# Mutations in a helical minibinder against a Tsr3 domain protein

The target was a 16S/18S rRNA aminocarboxypropyltransferase Tsr3 C-terminal domain-containing protein from a Planctomycetota bacterium. Its site comprised an arginine-rich helical stretch and neighbouring loops bearing aromatic and charged side chains. All structures and outcomes described here were computed, and none rests on a binding measurement.

Target sequence: MSAEIILLRLNKESPKKCSLTPLRGREEWPIRWIHCALGDEVEVGEVTLLHPDGEPLGPEDASRPLLLIDSSWRDLPRVLRGVQGTLHKRSLPKGLVTAYPRKSNYFEDPETGLASIEALHAAIAMLGQRDDRLLEGYYWAEQYLERNAALLEAGA

Starting binder, 68 residues: MSIYDEAYDEMIDVLDELEEADGDLDRLRDLYNRFMEAYEIAKESPEYKRYVEYDIKEIFAILKHKLQ

On the binder's first helix, Asp5, Asp9, Asp13, Asp16 and Glu19 formed salt bridges with a basic target patch of Lys12, Arg74, Arg78 and Arg81. Its third helix lay against target Trp73, Pro77, Tyr106 and Phe107. Each candidate was made from, and compared with, the working design, meaning the best binder up to that point. All mutations were in the binder.

## Ile3Lys

Ile3Lys was predicted to strengthen binding and was carried forward. Neither side chain at this first-helix position made a lasting target contact. Binder Tyr54 gained contact with target Asp109, but no direct interaction of the lysine explained the improvement.

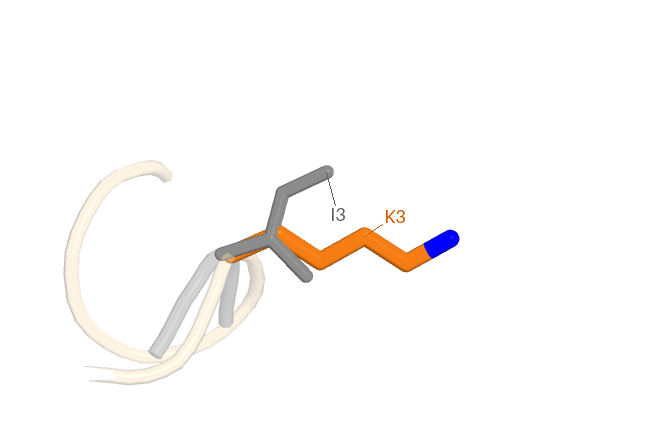
Ile3Lys, with the old side chain gray and the new one orange; target residues, blue in other close-ups, are too distant to be drawn. Only one of the repeated predictions is pictured each time, with dashes for its possible hydrogen bonds; the text counts only contacts that most of the models share.

## Asp55Asn and Ile62Val

With Asp55Asn and Ile62Val in the third helix, predicted affinity was much lower, and the pair was discarded. Asn55, like the aspartate, only grazed target Arg74. Val62 still touched target Tyr106, although binder Ala61 no longer did. These modest differences did not explain so large a decline.

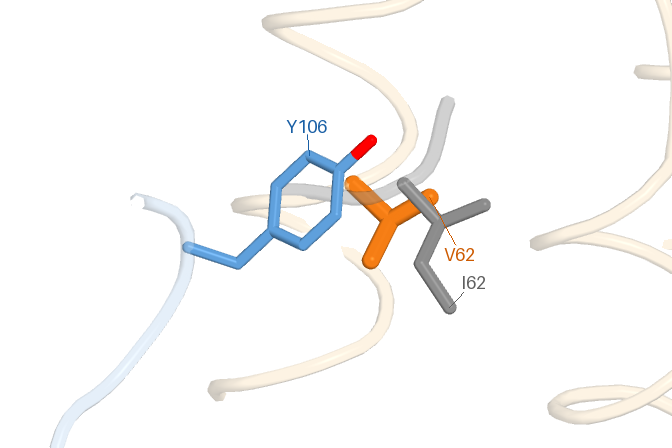
Ile62Val beside target Tyr106.

## Ile12Val and Glu19Ile

The first-helix pair Ile12Val and Glu19Ile left the candidate less likely to bind, by the model, and was not kept. Val12 retained contact with target Arg74 and also reached Arg78, whereas Ile19 gave up the salt bridge to Arg74. Removing an acid from this basic surface was a plausible cost, though neither mutation was tested alone.

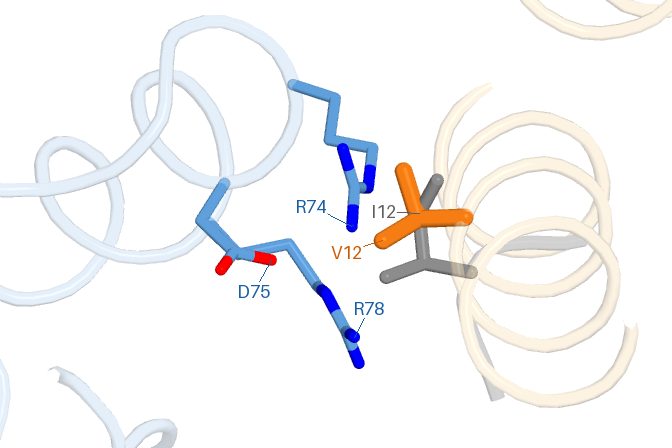
Ile12Val with target Arg74, Asp75 and Arg78.

## Tyr51Phe

Tyr51Phe was predicted to weaken binding, so the working design was unchanged. Without its hydroxyl, the third-helix ring still met target Trp73 and Pro77 and added Leu76. However, binder Tyr54 lost packing against target Pro110, as did binder Glu58 against target Arg74 and Phe107. These losses may have outweighed the local gain.

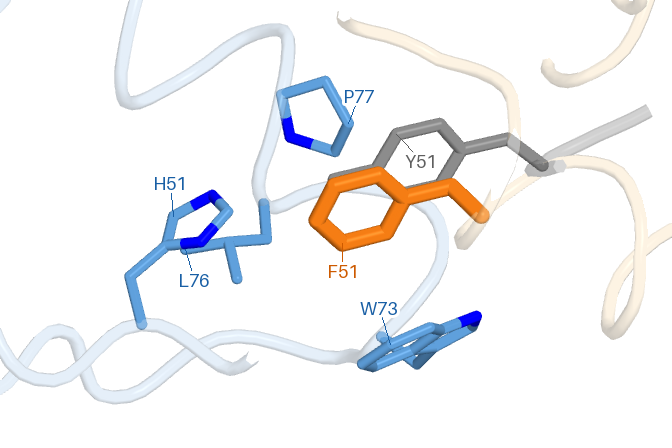
Tyr51Phe among target His51, Trp73, Leu76 and Pro77.

## Asp16Glu

Predicted affinity was lower with Asp16Glu, which was set aside. The first-helix aspartate had bridged target Lys12 and Arg74. Glutamate, longer by a methylene group, kept the Lys12 pairing but lost Arg74 and approached the like-charged target Asp75. Placement of the charge therefore appeared to matter as well as its sign.

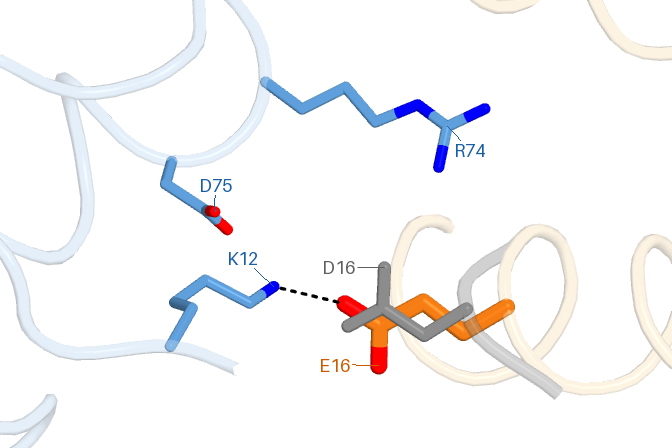
Asp16Glu with target Lys12, Arg74 and Asp75.

## Arg27Tyr and Glu58Tyr

Together, Arg27Tyr and Glu58Tyr lowered predicted affinity and were not retained. Position 27, in the second helix, had no persistent target contact in either form. In the third helix, Tyr58 rested against target Tyr106 and Phe107, but the glutamate's salt bridge to target Arg74 was gone. Aromatic contact may have been a poor substitute for that charge pair.

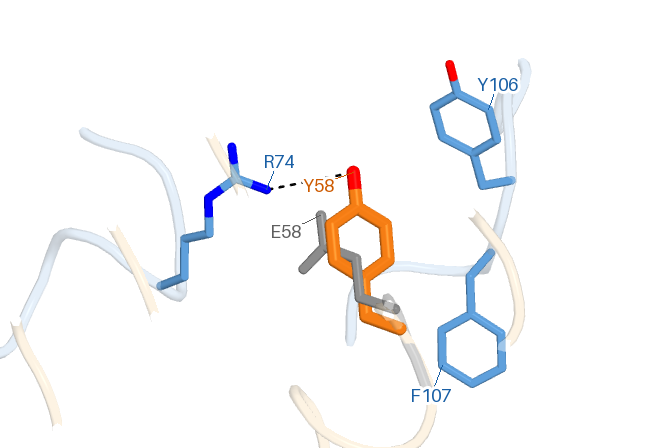
Glu58Tyr near target Arg74, Tyr106 and Phe107.

## Glu58Tyr and Ile62Val

Combining Glu58Tyr with Ile62Val was predicted to weaken binding greatly, and the working design stood. Tyr58 touched only target Tyr106, losing the glutamate's interactions with Arg74 and Phe107, while Val62 remained against Tyr106. The steeper decline than in the preceding candidate suggested a cost from Val62, although the two also differed at position 27.

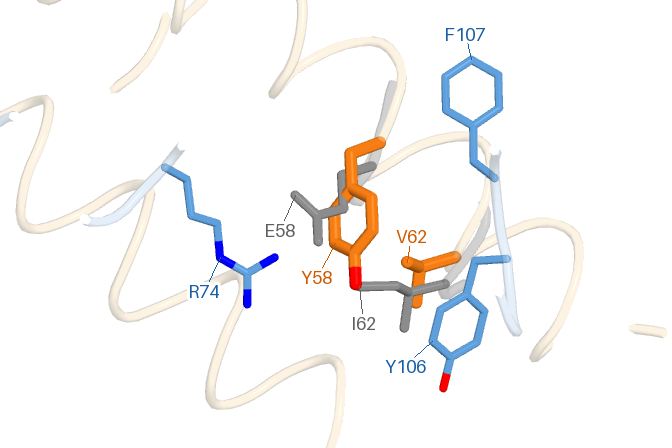
Glu58Tyr and Ile62Val with target Arg74, Tyr106 and Phe107.

## Tyr54Leu and Ile62Val

The candidate carrying Tyr54Leu and Ile62Val was less likely to bind, by the model, and was dropped. Leu54, in the third helix, kept target Trp73 and Asp109 but lacked the tyrosine's reach to Phe107 and Pro110. Binder Val62 and Ala61 both lost target Tyr106. The smaller side chains seemed to cover this loop less well.

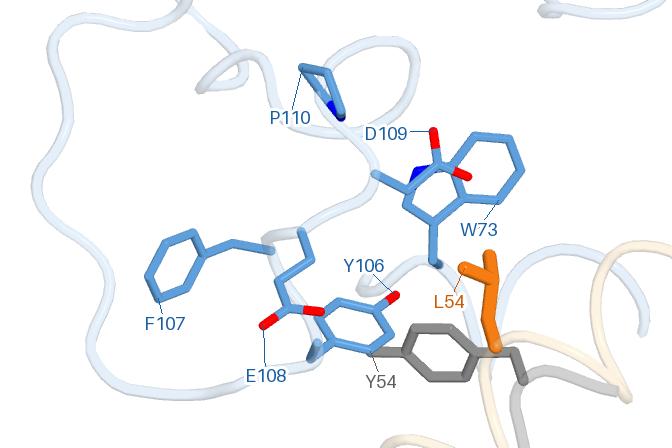
Tyr54Leu beside target Trp73 and the loop from Tyr106 to Pro110.

## Tyr51Phe and Asp55Ala

Predicted affinity was higher with Tyr51Phe and Asp55Ala, and both entered the working design. Phe51 lay against target His51, Leu76 and Pro77, leaving Trp73. Ala55 settled against that tryptophan, whereas the aspartate had merely brushed target Arg74. The gain came despite lost salt bridges from binder Asp9 to target Arg78 and binder Asp16 to target Lys12.

Because Tyr51Phe alone had been unfavorable, the benefit could be traced to Asp55Ala, at least alongside Phe51. A small nonpolar side chain probably suited the tryptophan's surroundings better than a carboxylate, which is costly to shield from water.

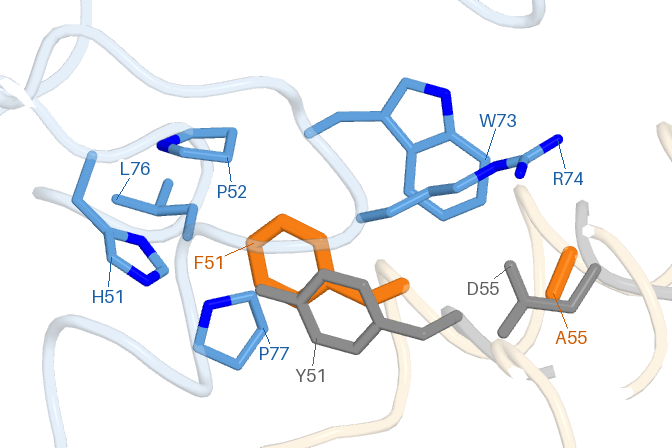
Tyr51Phe and Asp55Ala with target His51, Trp73, Arg74, Leu76 and Pro77.

## Asp16Glu and Ile62Val

Asp16Glu with Ile62Val was predicted to weaken binding and was not adopted. Glu16 preserved the salt bridge to target Arg74, and Val62 still met target Tyr106, but the binder shifted. Its Tyr8 hydrogen bond moved from the backbone of target Arg74 to that of Trp73, and its Asp5 lost packing against target Arg81. This displacement may have carried the cost.

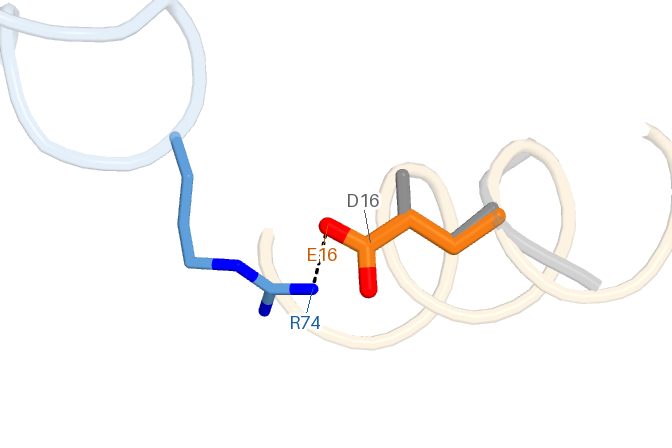
Asp16Glu beside target Arg74, with the old binder laid onto the new pose.

## Leu15Ser and Glu58Pro

Leu15Ser and Glu58Pro made the candidate far less likely to bind, by the model, and were rejected. Binder Leu15 and Glu58 had both engaged target Arg74, by packing and by a salt bridge respectively. The candidate could not be placed reliably, so its contacts were unknown. Serine offers little nonpolar surface and proline tends to disrupt helices, so either could have contributed.

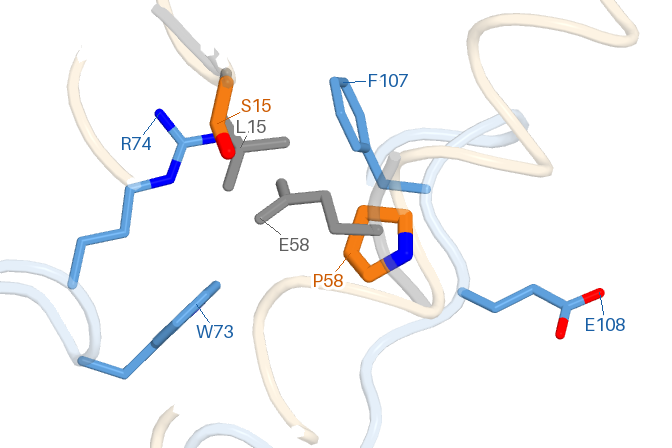
Glu58Pro and Leu15Ser laid onto the earlier design's pose, with target Trp73, Arg74, Phe107 and Glu108.

## Glu58Trp

Glu58Trp lowered predicted affinity, and the glutamate stayed. The indole contacted target Trp73 and Tyr106, replacing the salt bridge to target Arg74 and the contact with Phe107. This single mutation supported the inference from the tyrosine candidates that an acid served position 58 better than an aromatic ring.

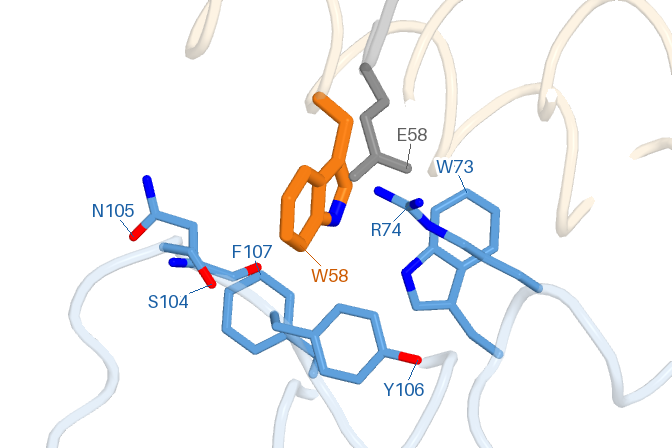
Glu58Trp with target Trp73, Arg74 and the loop from Ser104 to Phe107.

## Arg50Met and Ala55Phe

A large fall in predicted affinity followed Arg50Met and Ala55Phe, and neither was kept. Arg50, in the third helix, had hydrogen-bonded to the backbone of target Pro52 and paired with Asp53 and Glu111. Methionine offered only packing against target Asp53 and Trp73. Phe55 met target Arg74 instead of Trp73. Lost polar interactions, added bulk, or both may have been responsible.

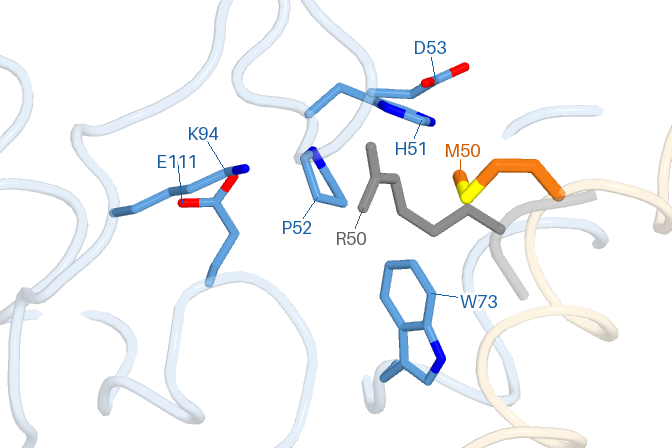
Arg50Met among target Pro52, Asp53, Trp73, Lys94 and Glu111.

## Asp16Ile

Asp16Ile was predicted to weaken binding sharply and was discarded. Isoleucine could not replace the salt bridge to target Arg74 and found no stable contact of its own. Binder Ile12 also lost target Trp73 and Arg78. Taken with the glutamate candidates, this suggested that position 16 favored a short acidic side chain.

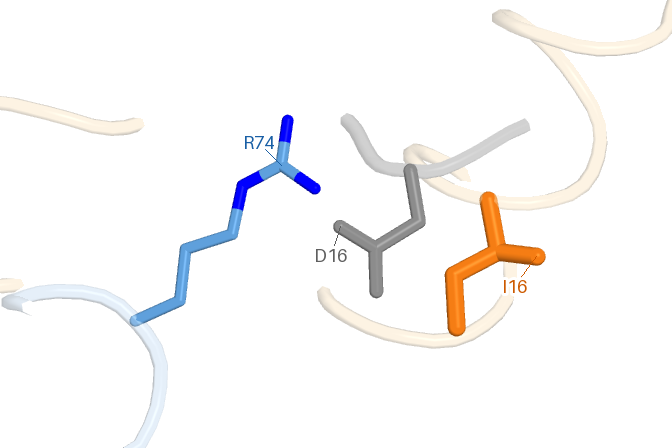
Asp16Ile beside target Arg74.

## Val14Thr and Glu20Lys

With Val14Thr and Glu20Lys, the candidate was more likely to bind, by the model, and became the working design. Neither first-helix position held a steady target contact before or after. Elsewhere, binder Asp9 regained its salt bridge to target Arg78, and binder Tyr54 formed a hydrogen bond to target Asp109. The benefit was presumably indirect and could not be assigned to either mutation.

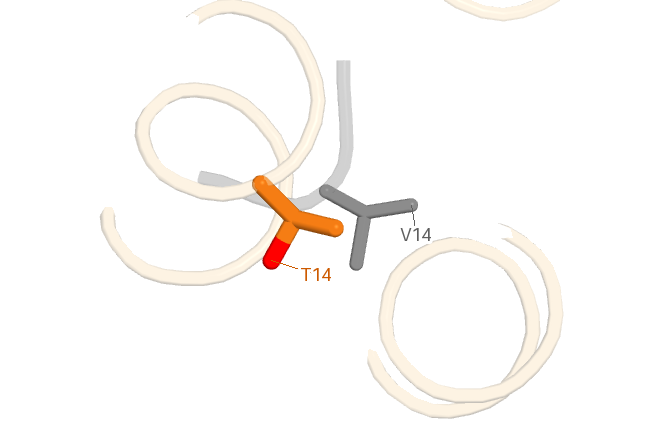
Val14Thr, with no target residue near enough to be drawn.

## Phe51Ile and Tyr54Phe

Predicted affinity was far lower with Phe51Ile and Tyr54Phe, which were not retained. Ile51 kept target Pro77 but exchanged His51 and Pro52 for Trp73. Phe54, lacking a hydroxyl, lost the hydrogen bond to target Asp109 and touched Pro110 in place of Trp73, Phe107 and Thr112. Either change could have loosened the fit against the target loops.

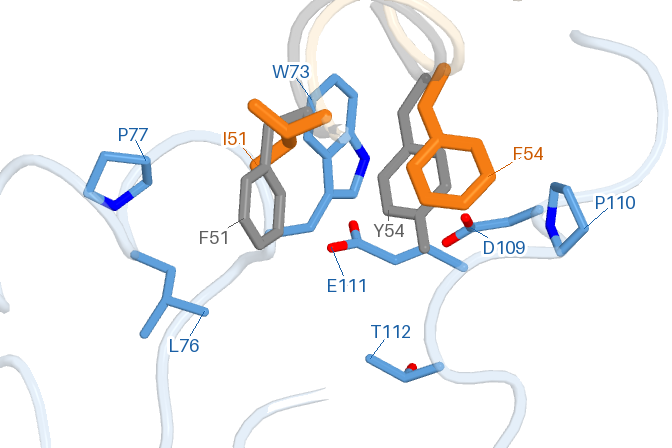
Tyr54Phe and Phe51Ile with target Trp73, Pro77, Asp109, Pro110 and Thr112.

## Asp9Leu and Tyr54Thr

Asp9Leu and Tyr54Thr were predicted to weaken binding substantially, leaving the working design in place. Leu9 still touched target Arg78 but could not form salt bridges with it or Arg81. Thr54 met target Trp73 and Pro110, without the tyrosine's interactions with Phe107, Asp109 and Thr112. Both binding helices thus lost polar contacts, and their contributions could not be separated.

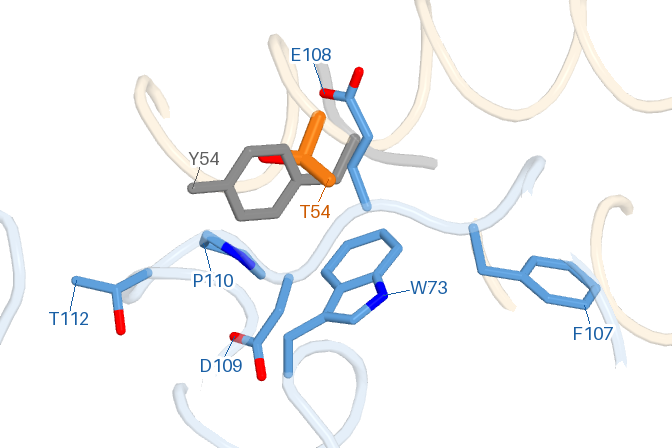
Tyr54Thr near target Trp73, Phe107, Asp109, Pro110 and Thr112.

## Leu15Trp

Leu15Trp left the candidate much less likely to bind, by the model, and was dropped. The larger first-helix side chain kept target Arg74 and added Trp73. Meanwhile, binder Ala55 lost its contact with that tryptophan, and binder Glu58 its salt bridge to that arginine. The indole probably crowded out these third-helix interactions.

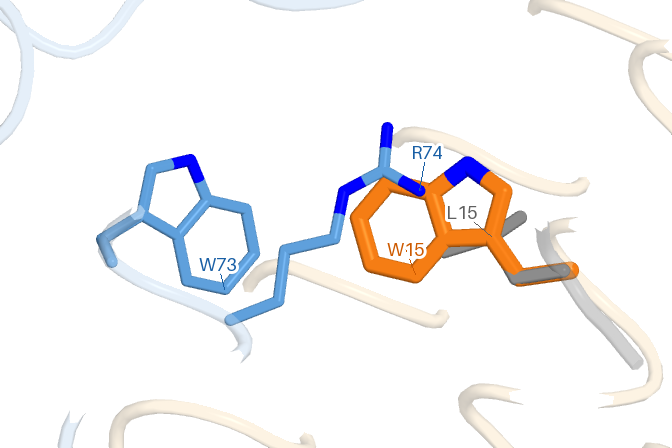
Leu15Trp with target Trp73 and Arg74.

## The final design and the target's preferences

The best design combined Ile3Lys, Val14Thr, Glu20Lys, Tyr51Phe and Asp55Ala. Its predicted affinity was far higher than that of the starting binder, and its interface was modelled with confidence.

Final sequence: MSKYDEAYDEMIDTLDELEKADGDLDRLRDLYNRFMEAYEIAKESPEYKRFVEYAIKEIFAILKHKLQ

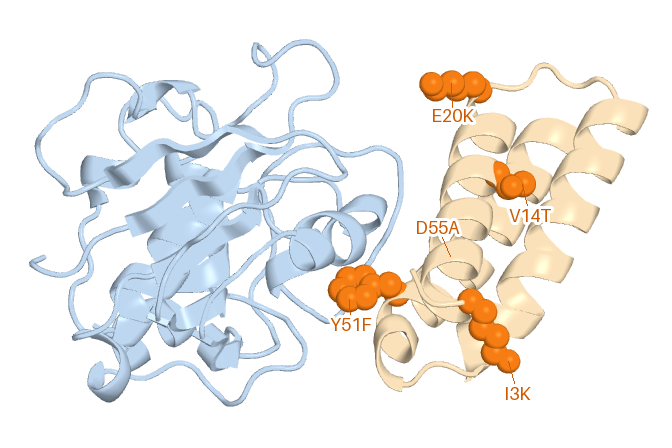
The final complex, with the target pale blue, the binder pale orange and side chains that differ from the start as orange spheres.

The predictions favored an acidic binder face against target Arg74, Arg78 and Arg81. Binder Asp16, Glu19 and Glu58 paired with Arg74, and single mutations supported the short acid at 16 and the glutamate at 58. Binder Ile12 and Leu15 added aliphatic contact with the same arginine, while binder Asp5, Asp9 and Asp13 engaged the other arginines. Binder Tyr8 and Tyr48 supplied hydrogen bonds and lay against target Pro77, but were never varied.

Along the binder's third helix, the favored arrangement placed Arg50 near target Asp53 and Asp109, and Tyr54 where it could both cover target aromatic rings and hydrogen-bond to Asp109. A small Ala55 sat against target Trp73, and binder Phe51 was favored only in its company.

The predictions disfavored exchanging interface acids for hydrophobic or aromatic groups, lengthening the acid at binder position 16, and placing tryptophan at 15. Candidates that replaced binder Arg50 or Tyr54, shortened Ile62 or put proline at 58 also had lower predicted affinity, although each carried a second mutation.